# An antibody against a Taenia asiatica peptidylprolyl isomerase

How does an antibody grip a surface made mostly of loops, where aromatic rings sit among serines, basic side chains and exposed backbone? Rings invite nonpolar contact, while polar groups need partners to replace the water they lose. This site on a peptidylprolyl isomerase from Taenia asiatica poses both problems at once.

Target sequence: MKRITRQGHSPFLPSSSDIATIHYVGWYHYGKNHGELFDSSRARNKPIRVSLCHAYPIKAFAVAIKTMKCGEICEIIVFPDYAYYDPHIRRYEIELISFSGILFQGNSSYIIK

Starting antibody Fv, heavy and light chains: VH: QVQLVQSGAEVKKPGSSVKVSCKASGGTFSNLPISWVRQAPGQGLEWMGWIVPSDGDTNYAQKFQGRVIITADESSNTAYMELNSLKSEDTAVYYCAKEENYRGPDGPRDYSSYLGIWGQGTMVTVSS VL: DIVLTQTPLSLPVSLGDQASISCRSSQSLEDSYGNNNLHWYLQKPGQSPKLLIYKVSNRYSGVPDRFSGSGSGTDFTLKISRVEAEDLGVYFCSQIDIGIITTFGAGTKLELK

A model of the two together, with the target as the first chain:
Amino acid sequence: MKRITRQGHSPFLPSSSDIATIHYVGWYHYGKNHGELFDSSRARNKPIRVSLCHAYPIKAFAVAIKTMKCGEICEIIVFPDYAYYDPHIRRYEIELISFSGILFQGNSSYIIK
Amino acid sequence: QVQLVQSGAEVKKPGSSVKVSCKASGGTFSNLPISWVRQAPGQGLEWMGWIVPSDGDTNYAQKFQGRVIITADESSNTAYMELNSLKSEDTAVYYCAKEENYRGPDGPRDYSSYLGIWGQGTMVTVSS
Amino acid sequence: DIVLTQTPLSLPVSLGDQASISCRSSQSLEDSYGNNNLHWYLQKPGQSPKLLIYKVSNRYSGVPDRFSGSGSGTDFTLKISRVEAEDLGVYFCSQIDIGIITTFGAGTKLELK
């Protein structure tokens, strides 16, 4: 389940060939660990790269990012088979900073954000 | 299982172009990239680039940017590599290779991607 | 860019010998989830490369258990416990930066003395 918490501003959506750059924050959702922070790229001050065609590192990120515009922040609820395959349900906040099918100067050069 | 079958050997003159085909049989292309890798006689392997067949988007090695065009026809399960402005140092065997992945029980901590399936290779000879 | 350095470039052996091949990366291959996407390929004379070991130590389908891989970060090793005639050829290490690029080592030729 996805909920937008800040609107993006680009007319373009990422495609399967893109590498997306995101920030994320993750909490456990339901159970004894409910609301416990388990990971944050913001805490490390280091965004991560997500390969959409590989659905890597986390399948749920690839699914969500394909629906996001640059600058969008969304919240998703993720079941185990779309993340770590452990029994935890997780809530993520995801910011799409940029995505790239960036074409170098050769035969076509576009920056897609 | 899936096999990659490439077009036959080619002899070309300097300055011309070559287009090598790579057809998947026994299955379809996945969403994962198809790579092109070449090997000059007696030399190692040199990655040229890849394509995501479903989108048609490519990523090229810097050395080949501007000279290589990789395309795919998802409906025929065929990828193509075209190399332009051929020189004698482009004499090589050209391989297509399909990425496979493994995602194990530990999710993102147990993931790999590799070139699991290779075509038989296509010898391209560039001589004056 | 990542450079993979293989040693030795040529490895003369007798059948039945142990063989050990090294691959050193110019920078750590470990990603933020702990995966090292370092692979080994064997190219027999006149043939295309075949995947042998994926992600450091996992044998690909049909690969005999006399092949083993180890290492992490920057230093990786392929071992053959008892060399057979069918093992002769050129061994390549390779890394995939998922969704970005693939690079290969220069190769190690395993040949009879």

The structures here are all modeled, so every effect on binding is a prediction, not a measurement. Numbering is sequential along each chain. Each design is built on, and compared with, the best so far: the incumbent.

Initially, both chains surround the target loop running from Cys53 to Ile58. Heavy CDR-H2 meets target Ser15 to Ser17, and light Asp97 forms a salt bridge with target Arg49.

## The light chain beside target Tyr56

The first design combines alanine in place of heavy Gly104, tyrosine in place of light Asp31 and glycine in place of light Tyr33. It is predicted to diminish binding sharply. In the incumbent, light Asp31 hydrogen-bonds to target Tyr56, light Tyr33 rests on target Pro57, and heavy Gly104 grazes target Tyr85. Losing the two CDR-L1 contacts could be costly, but the variant cannot be placed reliably, and no single mutation can be blamed.

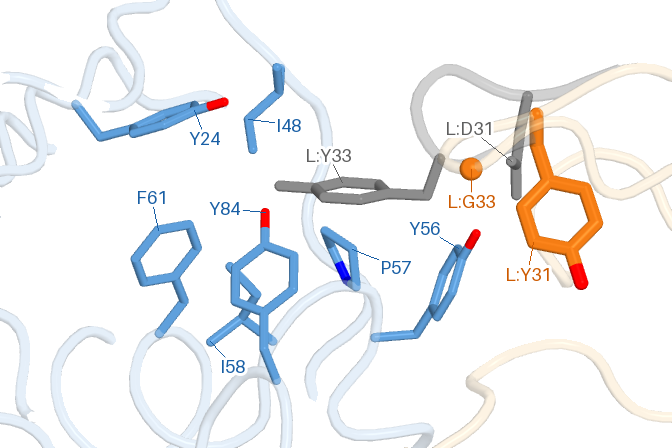
Glycine for light Tyr33 and tyrosine for light Asp31, overlaid on the earlier pose near target Tyr56 and Pro57, with old side chains gray, new ones orange and target residues blue. Throughout, dashed lines are the polar contacts of just the one model drawn; the text counts only contacts that most of the models share.

Tryptophan in place of light Ile96, in CDR-L3, is predicted to boost binding. Isoleucine makes no lasting target contact, whereas tryptophan reaches target His54 and Tyr56, probably because its broad ring spans a gap beside theirs. Nearby, light Ile98 leaves target His54 for Ile19 and gains a backbone hydrogen bond to target Arg49. This design becomes the incumbent.

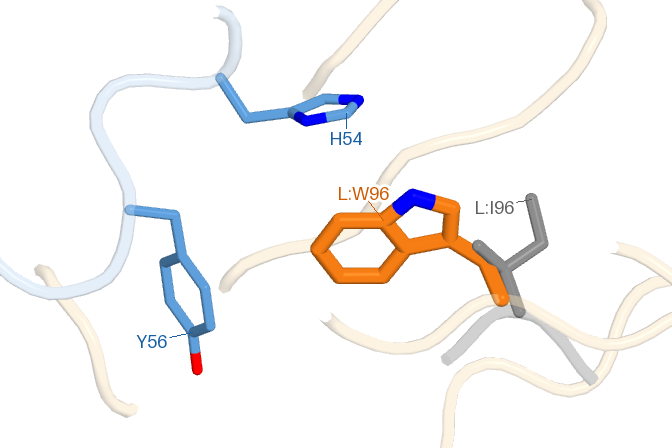
Tryptophan in place of light Ile96, with target His54 and Tyr56.

## CDR-H2 and CDR-L1 on the flanks

With tyrosine in place of heavy Asn59, in CDR-H2, predicted binding is greatly diminished. The asparagine hydrogen-bonds to the backbone of target Ser17 and Ile102. The variant has no dependable modeled arrangement, so we can only infer that a bulky ring substitutes poorly for this compact amide. The incumbent stays.

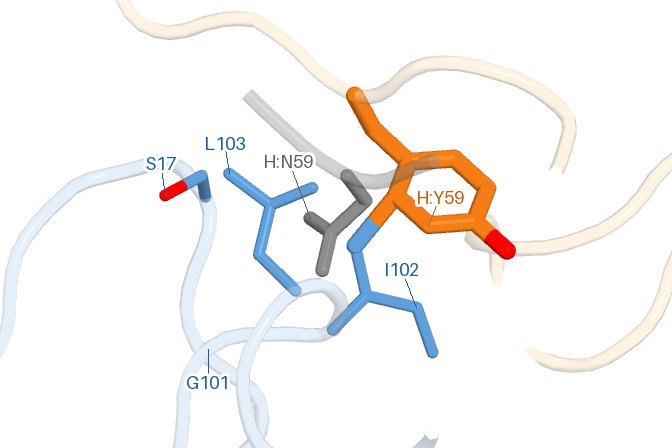
Tyrosine in place of heavy Asn59, with target Ser17 and Ile102.

A boost in binding is predicted for phenylalanine in place of light Tyr33. The ring keeps its contact with target Pro57 and adds target Ile48, suggesting that these nonpolar neighbors suit a ring without a hydroxyl. The gain comes despite CDR-H2 losing hydrogen bonds to the backbone of target Ser16 and Ile102. Phenylalanine joins light Trp96 in the incumbent.

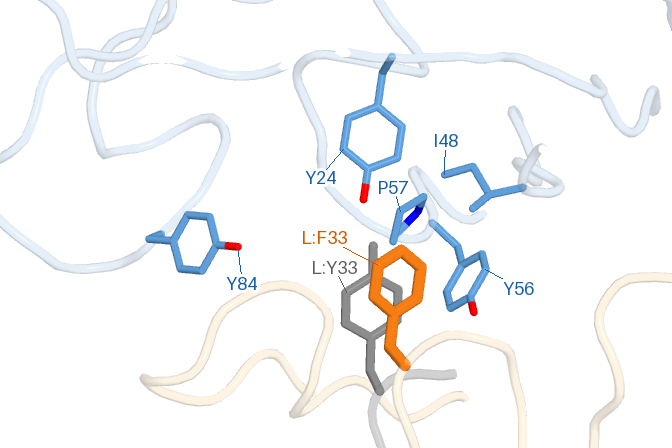
Phenylalanine in place of light Tyr33, with target Ile48, Tyr56 and Pro57.

## The heavy chain along target His54 to Ile58

Phenylalanine in place of heavy Asn101, in CDR-H3, is predicted to diminish binding severely. Asparagine only brushes target His54; the new ring lies against both His54 and Tyr56. However, heavy Pro33 loses target His54 while heavy Trp50 moves from target Ser17 to His54. The ring may be crowding an already occupied region, and it is not kept.

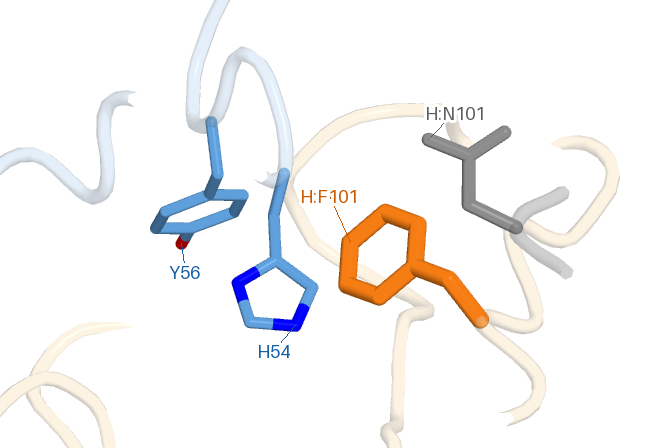
Phenylalanine in place of heavy Asn101, with target His54 and Tyr56.

The next design has phenylalanine in place of heavy Leu32, glutamine in place of heavy Asn101 and alanine in place of light Gly99. Together they are predicted to diminish binding. Heavy Phe32 retains the leucine's contact with target His54, heavy Gln101 adds a hydrogen bond to that residue's backbone, and light Ala99 skims target Ile19, Arg49 and Ile102. These contacts do not explain the decline, and all three mutations are dropped.

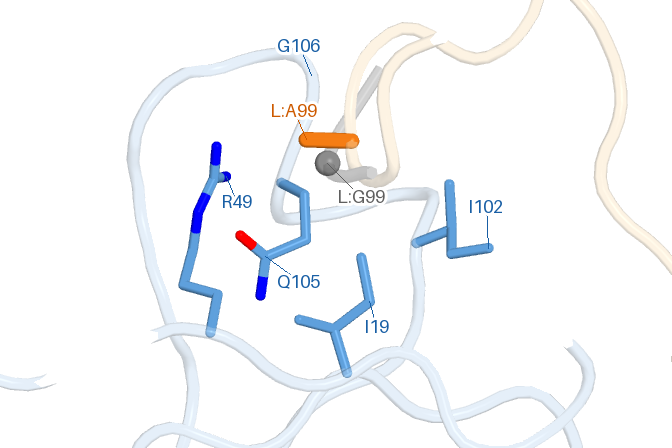
Alanine in place of light Gly99, with target Ile19, Arg49 and Ile102.

Valine in place of heavy Pro108 brings a large predicted loss of binding. Proline nestles against target Pro57, Ile58 and Tyr84. Valine is also nonpolar but misses Ile58, and heavy Arg103 loses contact with target Lys59. Proline's ring may both fit this patch and hold CDR-H3 in shape, and it remains in the incumbent.

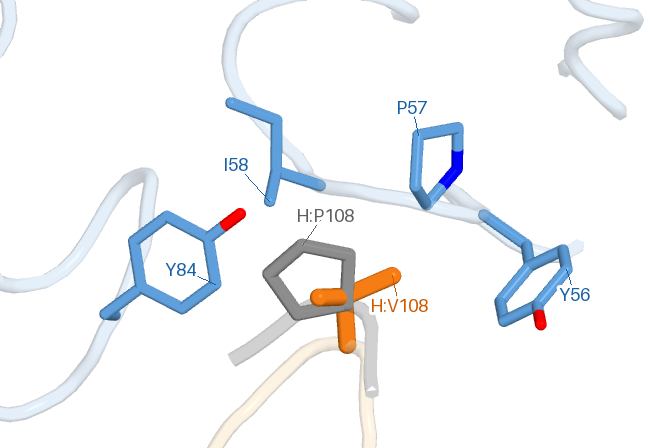
Valine in place of heavy Pro108, with target Pro57, Ile58 and Tyr84.

Serine in place of heavy Asn101 is predicted to leave binding essentially unchanged. The faint contact with target His54 disappears, and heavy Arg103 trades a backbone hydrogen bond at target His54 for one at Pro57. Heavy position 101 thus seems to contribute little directly, tolerating a smaller side chain better than a large ring. The incumbent keeps asparagine.

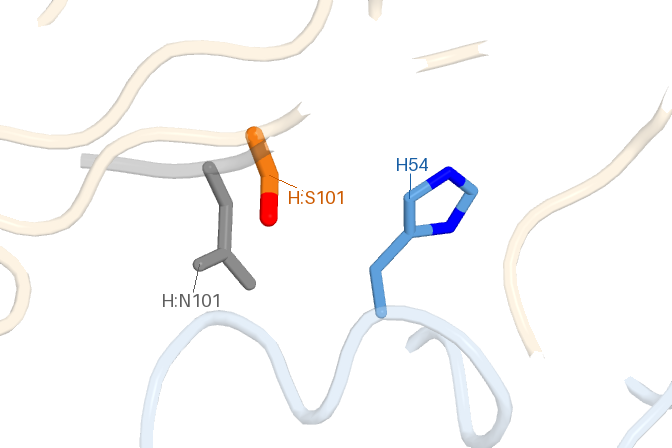
Serine in place of heavy Asn101, with target His54.

For leucine in place of heavy Tyr111, the prediction is much diminished binding. In the incumbent, this tyrosine lies against target Tyr56 and hydrogen-bonds to the backbone of target His54. Leucine keeps the Tyr56 contact but has no hydroxyl for the bond, and light Asp31 also loses its packing against Tyr56. Nonpolar contact alone appears insufficient here, so tyrosine stays.

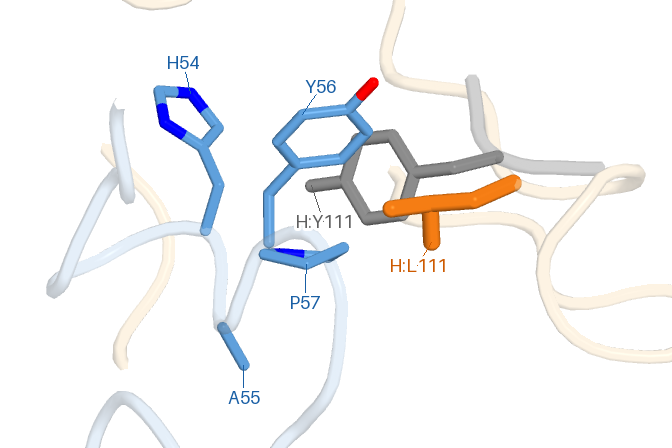
Leucine in place of heavy Tyr111, with target His54 and Tyr56.

## The CDR3 loops at target Lys59 and Arg49

Another design carries aspartate in place of heavy Arg103, alanine in place of heavy Gly107 and leucine in place of light Gly99. It is predicted to diminish binding substantially. Arginine hydrogen-bonds to the backbone of target His54 and Ala55 and contacts target Lys59 and Tyr85. Aspartate removes the like-charge pairing with Lys59, but of those partners retains only Tyr85, now with a hydrogen bond.

Heavy Ala107, like glycine, only grazes target Ala83 and Tyr84, while light Leu99 presses against target Ile19 and Arg49. The antibody also shifts on the target, further obscuring each mutation's share. None is carried forward.

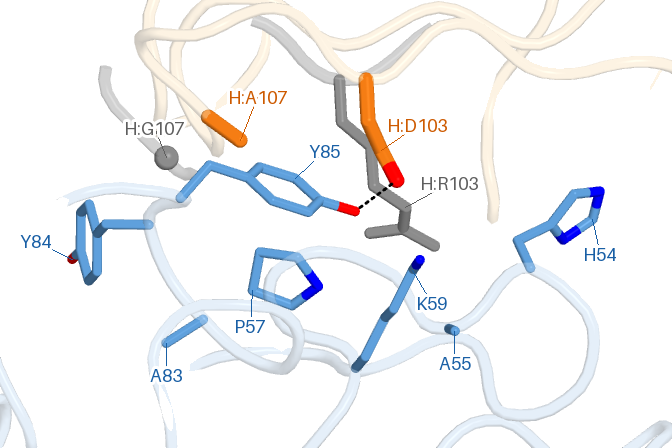
Aspartate for heavy Arg103 and alanine for heavy Gly107, with target His54, Ala55, Lys59, Tyr84 and Tyr85.

Histidine in place of light Ile98 is expected to diminish binding. Isoleucine fits against target Ile19, Arg49, Val50, Ser51 and Tyr56. Histidine keeps only the Tyr56 packing, although its backbone hydrogen-bonds to Ser51. A flat, polar ring probably covers this surface less well than a branched hydrocarbon, and isoleucine is retained.

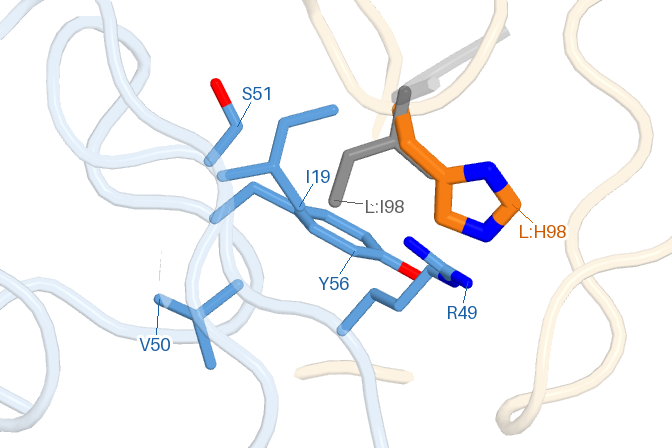
Histidine in place of light Ile98, with target Ile19, Arg49, Val50, Ser51 and Tyr56.

Predicted binding is diminished with tyrosine in place of heavy Arg103. Tyrosine preserves the hydrogen bond to the backbone of target Ala55 and the contacts with target Lys59 and Tyr85, and adds target Tyr56. It loses the bond to the His54 backbone, however, and relieving the charge repulsion apparently does not compensate. The incumbent stands.

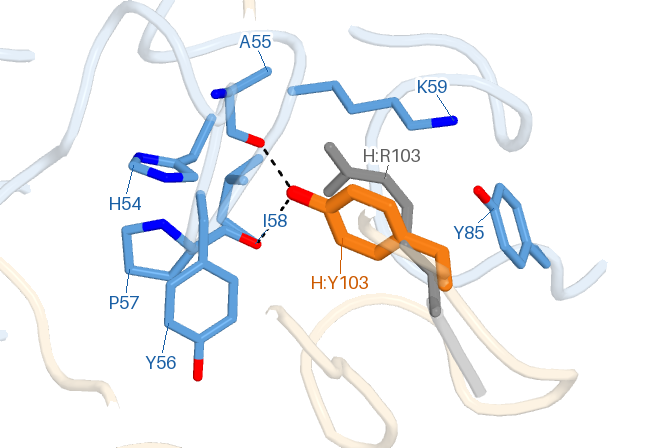
Tyrosine in place of heavy Arg103, with target His54, Ala55, Tyr56, Lys59 and Tyr85.

Asparagine in place of heavy Arg103 is predicted to diminish binding drastically. Both backbone hydrogen bonds vanish, leaving a glancing contact with target Tyr85. The variants here suggest that reach matters: short asparagine and aspartate miss the target backbone, tyrosine partly engages it, and arginine does so best. Arginine stays.

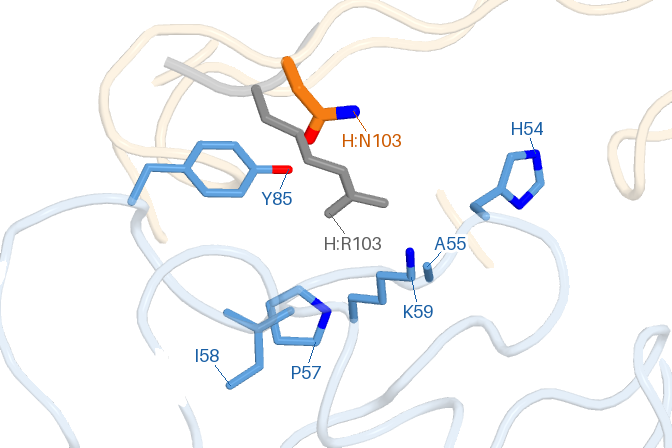
Asparagine in place of heavy Arg103, with target His54, Ala55, Lys59 and Tyr85.

## CDR-H3 near target Tyr84

Arginine in place of heavy Asp106, alanine in place of heavy Ser112 and threonine in place of light Ile101 are together predicted to boost binding. Heavy position 106 only skims target Tyr84 before and after, and the other two make no persistent target contact. Light Asp31 even loses its packing against target Tyr56. The contacts offer no explanation; altered charge or loop shape might contribute. All three enter the incumbent, with none individually credited.

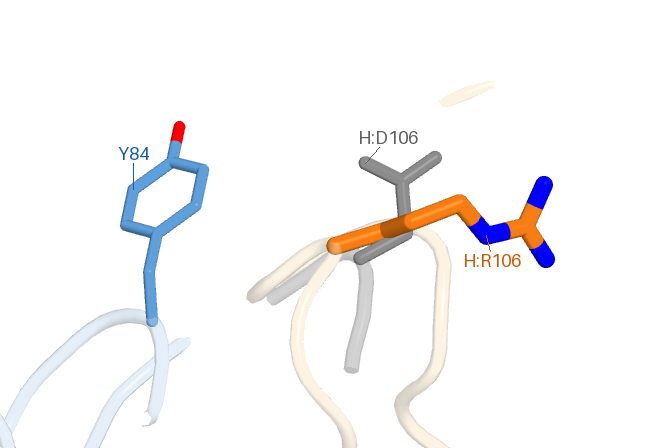
Arginine in place of heavy Asp106, with target Tyr84.

A steep drop in binding is predicted for arginine in place of heavy Pro108. Proline's fit against target Pro57, Ile58 and Tyr84 gives way to a complex that cannot be modeled with confidence. As with valine, losing the rigid ring may be the problem, perhaps compounded by putting a charge on a largely nonpolar patch. Proline is kept.

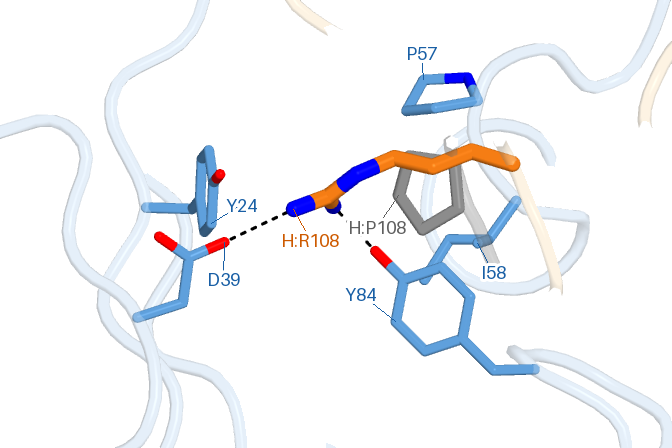
Arginine in place of heavy Pro108, with target Pro57, Ile58 and Tyr84.

## The whole interface

The best design carries light Phe33, Trp96 and Thr101 with heavy Arg106 and Ala112. Its interface is confidently modeled, and it is predicted to bind far better than the starting antibody.

Final sequence: VH: QVQLVQSGAEVKKPGSSVKVSCKASGGTFSNLPISWVRQAPGQGLEWMGWIVPSDGDTNYAQKFQGRVIITADESSNTAYMELNSLKSEDTAVYYCAKEENYRGPRGPRDYASYLGIWGQGTMVTVSS VL: DIVLTQTPLSLPVSLGDQASISCRSSQSLEDSFGNNNLHWYLQKPGQSPKLLIYKVSNRYSGVPDRFSGSGSGTDFTLKISRVEAEDLGVYFCSQWDIGITTTFGAGTKLELK

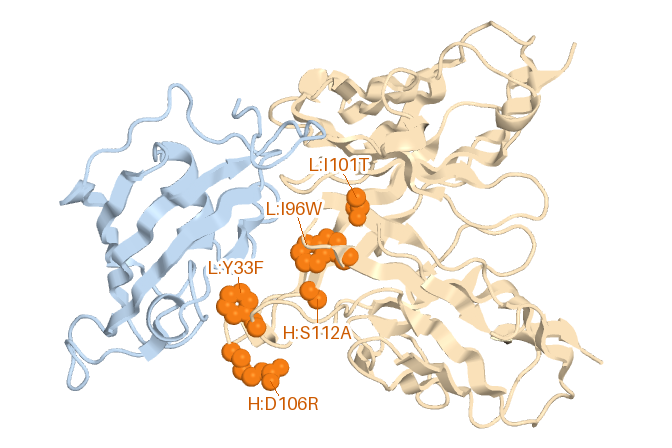
The final complex, with target pale blue, antibody pale orange and side chains that differ from the start as orange spheres.

The predictions favor aromatic cover for the target's central loop: light Trp96 against target His54 and Tyr56, and light Phe33 against target Ile48 and Pro57. They also favor long side chains that donate hydrogen bonds to that loop's backbone, namely heavy Tyr111 and Arg103, despite the nearby target Lys59. Heavy Pro108 suits the patch at target Ile58 and Tyr84, and branched, nonpolar light Ile98 suits the surface near target Arg49.

Acidic residues persist around this core, though none is tested alone: heavy Asp55 and Asp57 at the target serines, heavy Glu99 at target His54, light Asp31 at target Tyr56 and light Asp97 at target Arg49. The predictions argue against bulky rings at heavy positions 59 and 101, short side chains at heavy 103, leucine at heavy 111, histidine at light 98, and giving up heavy Pro108.